The starting design is a 124-residue nanobody for which the model finds no reliable placement on its target, a bacterial ABC transporter substrate-binding protein (possibly a single domain of it).

Target sequence: MVKKELPVIPFDRSDDLHNLEIIDSADMVLFMAGNQFMAMPEIIAGFQKEYPDINKIYYETLPPGLELKQILVGGAQFRDIILDVFPDIILVP

Starting nanobody: QVQLVESGGGLVQPGGSLRLSCAASGFTFSKYIMAWFRQAPGKEREGVSWLARIGGLATYVDSVKDRFTISRHNANNTVYLQMNMLKPEDTAIYYCAATRSRLGVRLEESYDYWGQGTQVTVSS

Predicted complex (target, then binder):
Amino acid sequence: MVKKELPVIPFDRSDDLHNLEIIDSADMVLFMAGNQFMAMPEIIAGFQKEYPDINKIYYETLPPGLELKQILVGGAQFRDIILDVFPDIILVP
Amino acid sequence: QVQLVESGGGLVQPGGSLRLSCAASGFTFSKYIMAWFRQAPGKEREGVSWLARIGGLATYVDSVKDRFTISRHNANNTVYLQMNMLKPEDTAIYYCAATRSRLGVRLEESYDYWGQGTQVTVSS
Repeated sequence: MVKKELPVIPFDRSDDLHNLEIIDSADMVLFMAGNQFMAMPEIIAGFQKEYPDINKIYYETLPPGLELKQILVGGAQFRDIILDVFPDIILVP
Repeated sequence: QVQLVESGGGLVQPGGSLRLSCAASGFTFSKYIMAWFRQAPGKEREGVSWLARIGGLATYVDSVKDRFTISRHNANNTVYLQMNMLKPEDTAIYYCAATRSRLGVRLEESYDYWGQGTQVTVSS
């Protein structure tokens, strides 16, 4: 399989990669737009009511175009790591 | 023990449809990303479709997009692949696979459990 060029997540977007340190063991992965960050506690509470075993949540608030490209290509590069994460849910306008 | 058992394969004419099923047991189904892979004769196994644990997000390799639909019924521990508008190039052994990994989900190396496969043959 020929490798595709991965999108690059800039260093100044590190705050958009939430809970990156626990990504490998995350119970849930969300991709969303940055303007939805303020609703995160309510979104998480809603999911935890239906799925009470969800405790470790990784989420991205990157620009939606970058998040979509990450999904379509199968990964993105951030610094020296490859984020080939597959989200459970996408919340984009 | 863990089992993934595929069914629903067979011989079909071009333009036809098949629905593959994969019955899972021996693990907590709702905690796994489910996927379908396929291997055509003389080729490496390739990913076909991937389905999130929750939320219903599905992705597909470009060659099957808009023709194949992956779904799951967590109450029945079953994942499905509806294959429409089948082409001779879809001829392959189709494998169901499961992973808890959050990284490398499109890589077959990330998958913990595999079924034995079901043959799909699209005759031209």

All structures and outcomes here are computed, so experiments could tell a different story. Residues are numbered sequentially along each chain, not by an antibody scheme. Each step mutates the template, meaning the best nanobody so far, and is compared with it.

## Step 1: Positions 51, 54 and 59

Is binding impaired by p.Leu51Tyr, p.Ile54Pro and p.Thr59Asn together?

Prediction: Yes, it is impaired. These CDR2 mutations add an aromatic ring, constrain the backbone and introduce an amide. Neither design settles on the target, so no contacts explain the decline. The template stays.

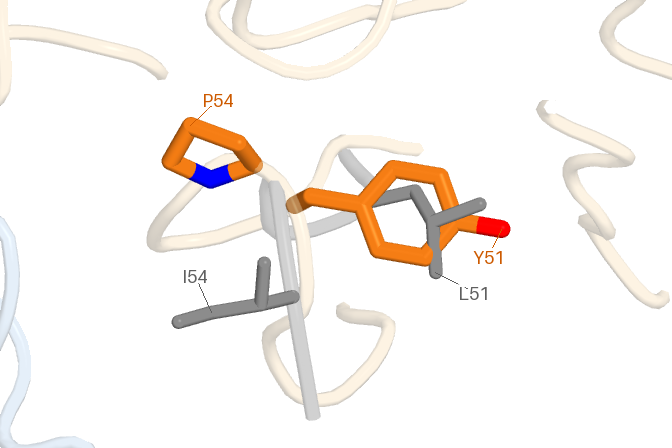
Positions of p.Ile54Pro and p.Leu51Tyr, with the old binder overlaid on the new pose, old side chains gray, new ones orange and no target residue (blue in other close-ups) near enough to draw. Throughout, dashed lines are the polar contacts of just the one model drawn; some don't hold up in repeat predictions, and the text doesn't count them.

## Step 2: Position 103

Should we worry that p.Leu103Arg might wreck binding?

Prediction: No, it should enhance it. With leucine at this CDR3 position, the nanobody has no dependable pose. Arginine forms salt bridges with the target's loop residues Asp24 and Asp84, hydrogen-bonds to the Ile82 backbone and packs against Asp84 and Val85. A long, positive side chain plausibly anchors CDR3 in this acidic patch. Arg103 joins the template.

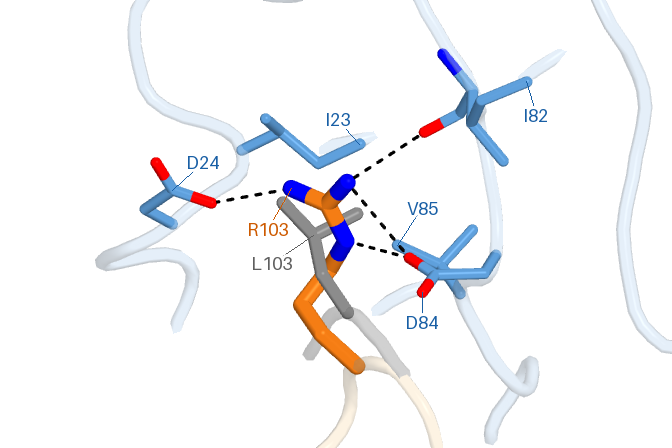
The p.Leu103Arg site with target Ile23, Asp24, Ile82, Asp84 and Val85.

## Step 3: Position 105

Is the p.Val105Ala variant likely to gain or lose affinity?

Prediction: Likely neither; affinity probably holds. Valine in CDR3 rests against target Phe86, whereas the shorter alanine only grazes Phe86 and Asp84. The backbone hydrogen bond from binder Arg102 to Phe86 also disappears, yet these losses cost little here. The template keeps valine.

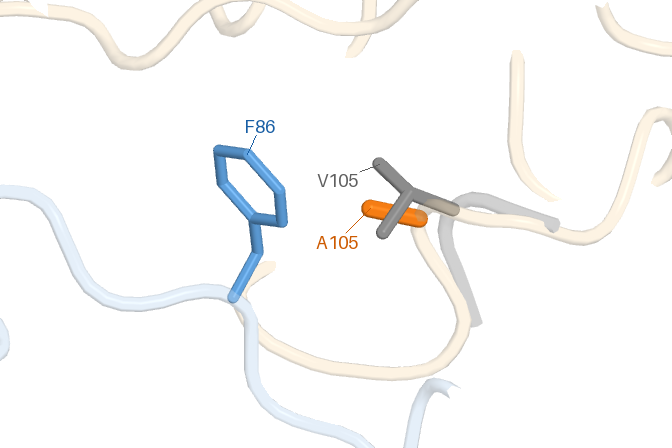
The p.Val105Ala site beside target Phe86.

## Step 4: Position 54

Does p.Ile54Asp impair binding?

Prediction: Yes, binding weakens. Isoleucine in CDR2 packs against target Asp88, but with aspartate the complex has no well-defined arrangement. Losing a hydrophobic side chain and placing one carboxylate near another are both plausible causes. The template is unchanged.

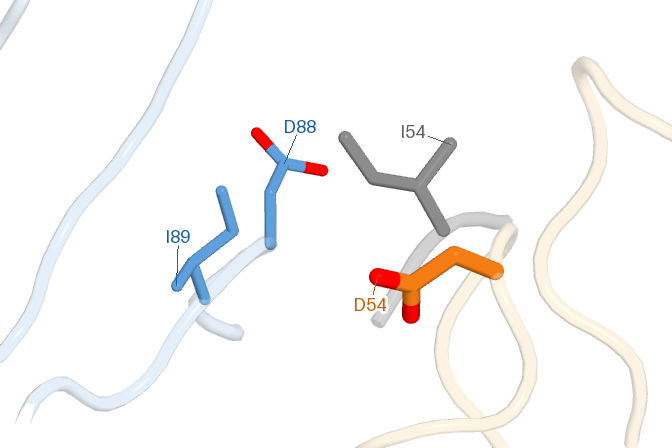
The p.Ile54Asp site with target Asp88 and Ile89.

## Step 5: Position 102

Is there reason to fear that p.Arg102Tyr harms binding?

Prediction: No, binding is expected to improve. Arginine in CDR3 makes a salt bridge with target Asp88, touches Val29 and hydrogen-bonds to the Asp27 backbone, while its main chain pairs with that of Phe86. Tyrosine keeps the bonds to Asp27 and Phe86, trades the salt bridge for a hydrogen bond, and packs against Asp27, Met28, Val29 and Asp88. A ring with a polar tip may suit this partly greasy, partly acidic surface better than arginine does. Tyr102 is carried forward.

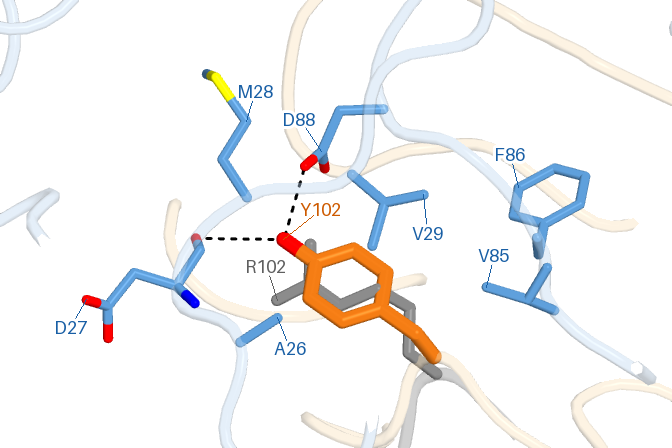
The p.Arg102Tyr site with target Asp27, Met28, Val29, Phe86 and Asp88.

## Step 6: Position 102

Would p.Tyr102Ala raise or lower affinity?

Prediction: Probably neither. Alanine gives up all of tyrosine's side-chain contacts, keeping only the backbone bond to target Phe86. Meanwhile, binder Arg53 gains packing and a backbone hydrogen bond with target Asp88, and binder Leu57 shifts from target Ile71 to Ile90. These CDR2 adjustments may compensate, and the ring is evidently not essential. Tyrosine stays in the template.

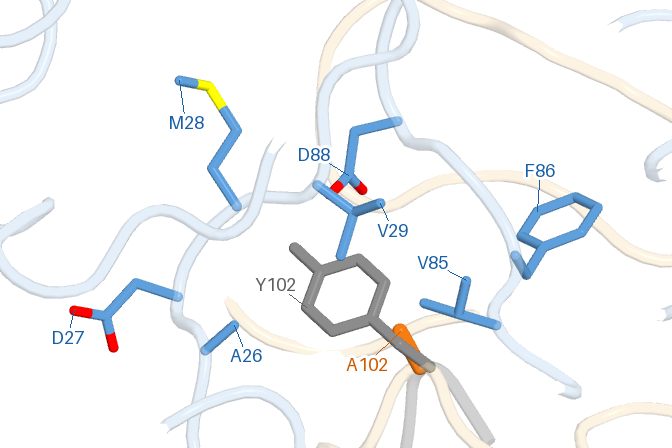
The p.Tyr102Ala site with target Asp27, Met28, Val29, Phe86 and Asp88.

## Step 7: Position 102

Is binding impaired by p.Tyr102Trp?

Prediction: Yes, it is reduced. Tryptophan retains the backbone pairing with target Phe86 and packing on Asp27 and Val29, but loses Met28 and Asp88, and its hydrogen bond goes to the backbone of Ala26 instead of Asp27. Since alanine is tolerated, awkward bulk is a likelier cause than lost contacts alone. The template stands.

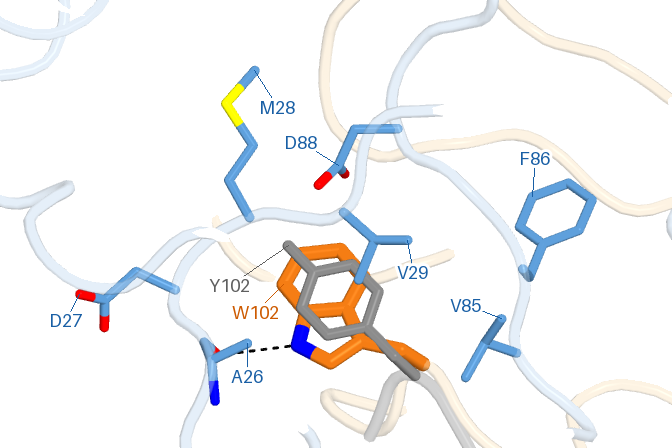
The p.Tyr102Trp site with target Ala26, Asp27, Met28, Val29 and Asp88.

## Step 8: Positions 102, 104 and 105

Should we worry about combining p.Tyr102Phe, p.Gly104Val and p.Val105Ala?

Prediction: Yes, binding is predicted to worsen greatly. The model can no longer place the nanobody reliably. Phenylalanine lacks tyrosine's hydroxyl, and alanine shortens the side chain facing target Phe86. Binder Gly104 hydrogen-bonds through its backbone to target Asp84, a close approach that valine might obstruct, but this combination cannot single out a cause. None is kept.

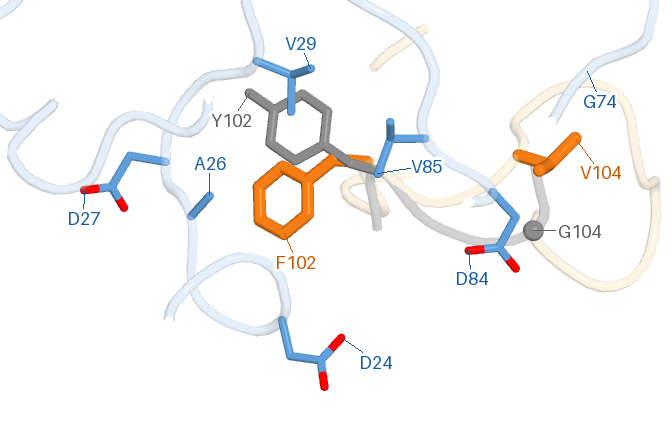
The p.Tyr102Phe and p.Gly104Val sites with target Asp24, Asp27, Val29, Asp84 and Val85.

## Step 9: Position 58

Is the p.Ala58Thr variant likely to gain or lose affinity?

Prediction: Likely to gain affinity. Neither residue at this CDR2 position makes lasting contact with the target. Nearby, however, binder Ile54 gains packing on the target's own Ile54, and the backbones of binder Ile54 and Leu57 form hydrogen bonds with target Asp88, while binder Arg53 loses its salt bridge there. The branched threonine may act indirectly, by reshaping the loop. Thr58 enters the template.

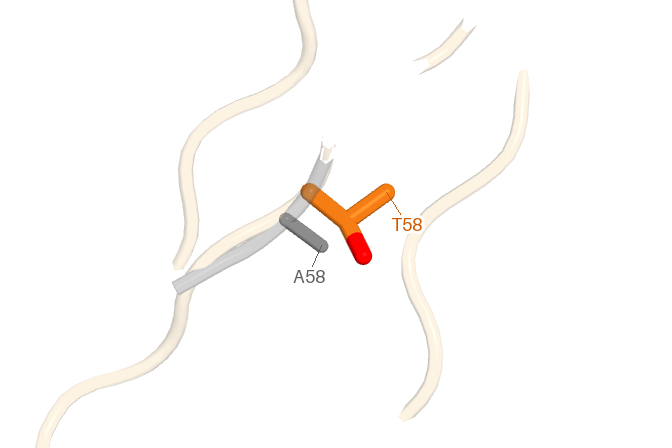
The p.Ala58Thr site, with no target residue close enough to draw.

## Step 10: Positions 31, 54 and 105

Do p.Lys31Arg, p.Ile54Leu and p.Val105Ala together impair binding?

Prediction: Yes, severely. In the template, Lys31 of CDR1 forms a salt bridge with target Asp53, Ile54 nestles among target Met28, Phe47, Tyr51, Ile54 and Asp88, and Val105 meets target Phe86. Each replacement is chemically modest, yet together they leave no trustworthy pose, and the blame cannot be divided. The template remains.

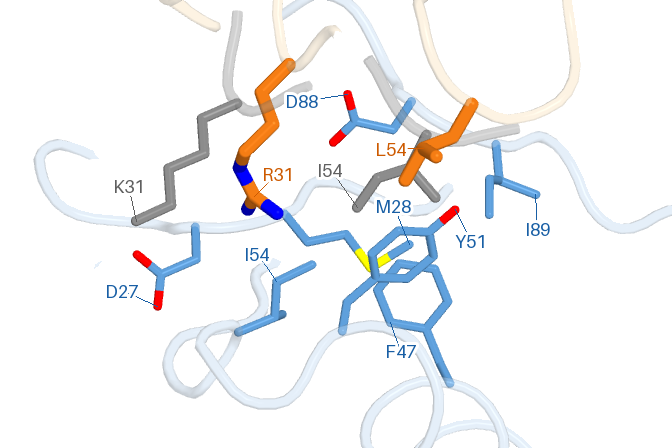
The p.Ile54Leu and p.Lys31Arg sites with target Met28, Phe47, Tyr51, Ile54 and Asp88.

## Step 11: Position 54

Might p.Ile54Leu on its own damage binding?

Prediction: Yes, binding is expected to fall. Leucine touches only target Asp88, losing the hydrophobic cluster and the backbone hydrogen bond. Binder Leu57 also loses its bond to Asp88, and binder Arg103 its packing on target Ile23. A restored Arg53 salt bridge to Asp88 and a new contact from binder Leu107 to target Met1 do not make up for this. Leucine and isoleucine are isomers, so branching appears to matter as well as hydrophobicity. Isoleucine is retained.

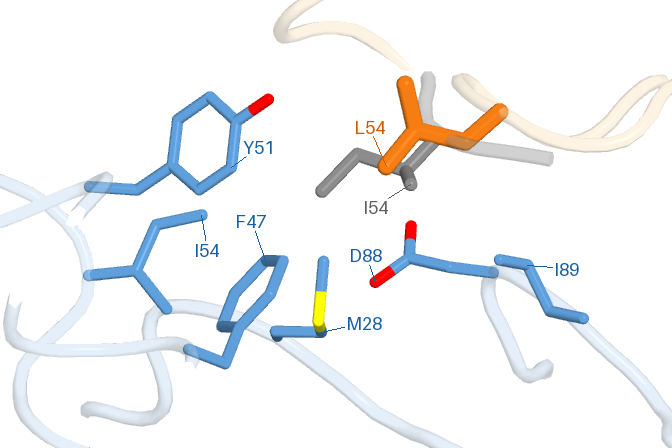
The p.Ile54Leu site with target Met28, Phe47, Tyr51, Ile54 and Asp88.

## Step 12: Position 103

Does p.Arg103Thr stand to gain or lose affinity?

Prediction: It is likely to lose a great deal. Arginine bridges target Asp24 and Asp84, bonds to the Ile82 backbone and packs on Ile23. With threonine, as with the original leucine, the docking becomes uncertain. Both lack arginine's charge and reach, which supports its role as an anchor. Arg103 stays.

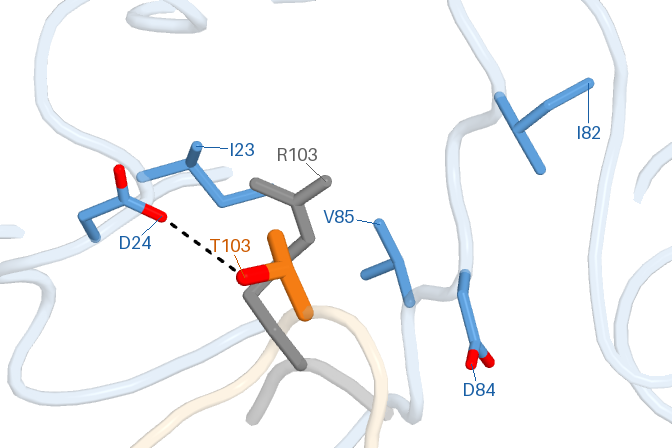
The p.Arg103Thr site with target Ile23, Asp24, Ile82, Asp84 and Val85.

## Step 13: Position 102

Is binding impaired by p.Tyr102Glu?

Prediction: Yes, sharply. Tyrosine lies along the target from Ala26 to Val29 and hydrogen-bonds to Asp88, whereas glutamate yields no convincing pose. Its negative charge would sit near target Asp27 and Asp88, and repulsion could explain why it fares so much worse than neutral alanine. The template is unchanged.

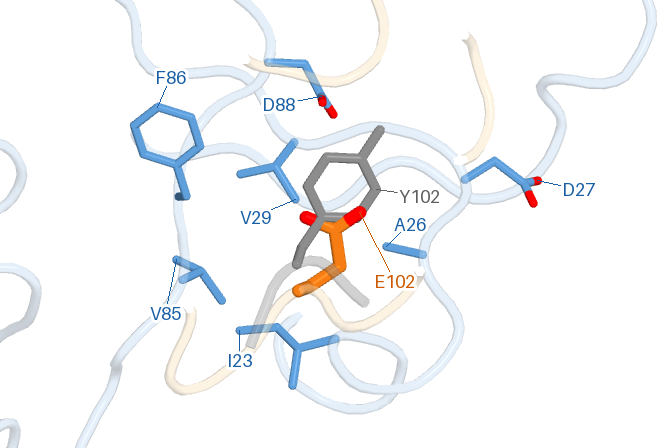
The p.Tyr102Glu site with target Ala26, Asp27, Val29, Phe86 and Asp88.

## Step 14: Position 105

Should we worry about p.Val105Ala in the present template?

Prediction: Yes, binding is predicted to worsen. Alanine again trades packing on target Phe86 for light contact with Phe86 and Asp84. Binder Ile54 also loses touch with target Ile54, although binder Arg106 escapes a like-charge approach to target Lys4. The mutation was neutral before Tyr102 and Thr58 arrived, so its effect seems to depend on context. Valine remains.

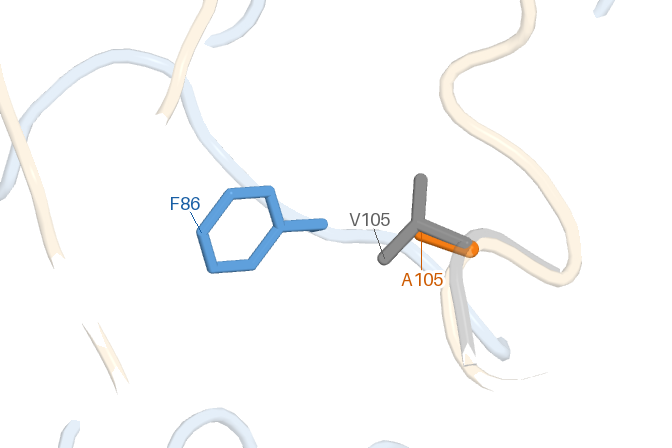
The p.Val105Ala site next to target Phe86.

## Step 15: Positions 31, 54 and 108

Is a variant with p.Lys31Arg, p.Ile54Leu and p.Glu108Pro likely to gain or lose affinity?

Prediction: Likely to lose affinity. Arg31 preserves the salt bridge to target Asp53, and CDR3 position 108 has no persistent target contact with either residue. Leu54 packs only on target Tyr51 and Asp88. As in step 11, binder Arg53 regains its salt bridge, while binder Leu57 loses its bond to Asp88 and Arg103 its contact with target Ile23. That resemblance suggests leucine contributes to the decline. None is adopted.

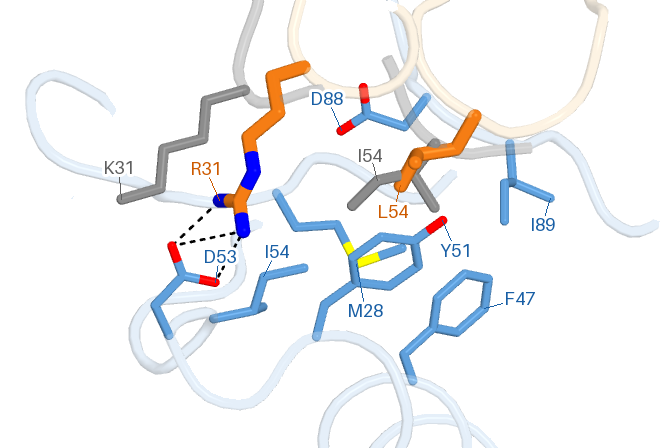
The p.Ile54Leu and p.Lys31Arg sites with target Met28, Tyr51, Asp53, Ile54 and Asp88.

## Step 16: Positions 31, 99 and 105

Is binding impaired by p.Lys31Arg, p.Thr99Lys and p.Val105Ala together?

Prediction: Not at all; it is enhanced. Arg31 maintains the salt bridge with target Asp53, CDR3 position 99 has no stable target contact before or after, and Ala105 only brushes target Asp84 and Phe86. Binder Arg53 loses a bond to the target's Asp27 backbone, binder Ile54 its packing on target Ile54, and binder Leu57 its bond to Asp88. The contacts therefore do not explain the gain. Added positive charge might suit this acidic surface, but no single mutation can be credited. All three join the template.

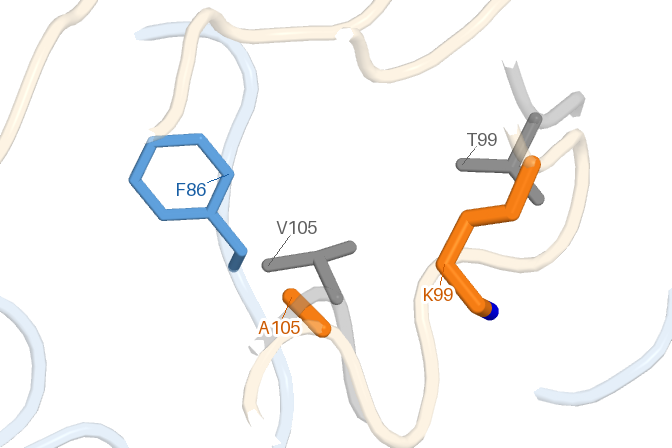
The p.Val105Ala and p.Thr99Lys sites, with target Phe86.

## Step 17: Position 102

Should we worry that p.Tyr102Arg might wreck binding?

Prediction: Yes, binding is expected to be far weaker. Arginine forms a salt bridge with target Asp88, bonds to the Ala26 and Asp27 backbones, keeps the Phe86 pairing and packs on Met28, Val29 and Val85. It loses tyrosine's packing on Ala26, Asp27 and Asp88, but that hardly explains so large a drop. The direction agrees with step 5, so a salt bridge is no guarantee of improvement. Tyr102 stays.

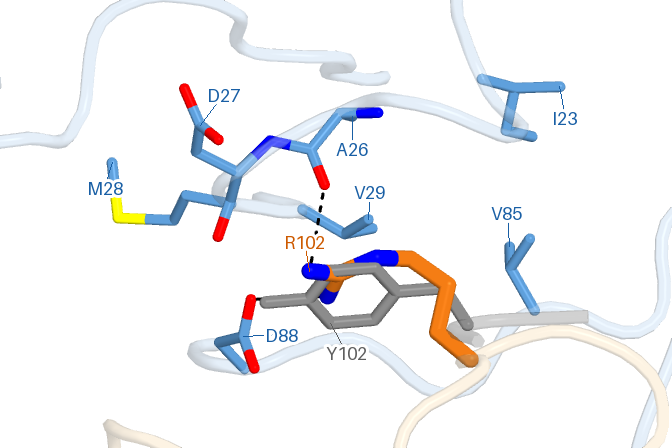
The p.Tyr102Arg site with target Ala26, Asp27, Met28, Val29, Val85 and Asp88.

## What the target wants

The best design comes from step 16 and carries p.Lys31Arg, p.Ala58Thr, p.Thr99Lys, p.Arg102Tyr, p.Leu103Arg and p.Val105Ala. It is predicted to bind far better than the starting nanobody, with moderate confidence in the interface.

Final nanobody: QVQLVESGGGLVQPGGSLRLSCAASGFTFSRYIMAWFRQAPGKEREGVSWLARIGGLTTYVDSVKDRFTISRHNANNTVYLQMNMLKPEDTAIYYCAAKRSYRGARLEESYDYWGQGTQVTVSS

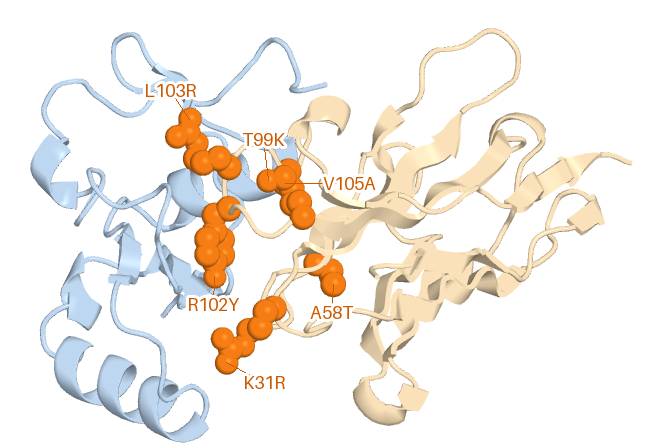
The final complex, with the target pale blue, the binder pale orange and side chains that differ from the start as orange spheres.

The predictions favor a binder that grips the target's loop from Asp84 to Asp88. In CDR3, they call for arginine at 103 to span target Asp24 and Asp84, beside Gly104, whose backbone bonds to Asp84. Position 102 pairs with the target's Phe86 backbone and favors tyrosine, though alanine does about as well where tested. In CDR2, isoleucine is preferred at 54, against target Met28, Tyr51 and Asp88, and threonine at 58 seems to help indirectly.

Other modelled contacts are less well tested. Binder Ile33, Trp50, Leu57 and Thr59 pack around target Phe86, a positive residue at binder position 31 pairs with target Asp53, and binder Arg106 hydrogen-bonds to the helical backbone of target Ile71 to Val73.

The predictions disfavor acidic residues at binder positions 54 and 102, leucine at 54, tryptophan or arginine at 102, and leucine or threonine at 103. Alanine at 105 depends on its neighbors and accompanying mutations, so it needs reassessing in each new template.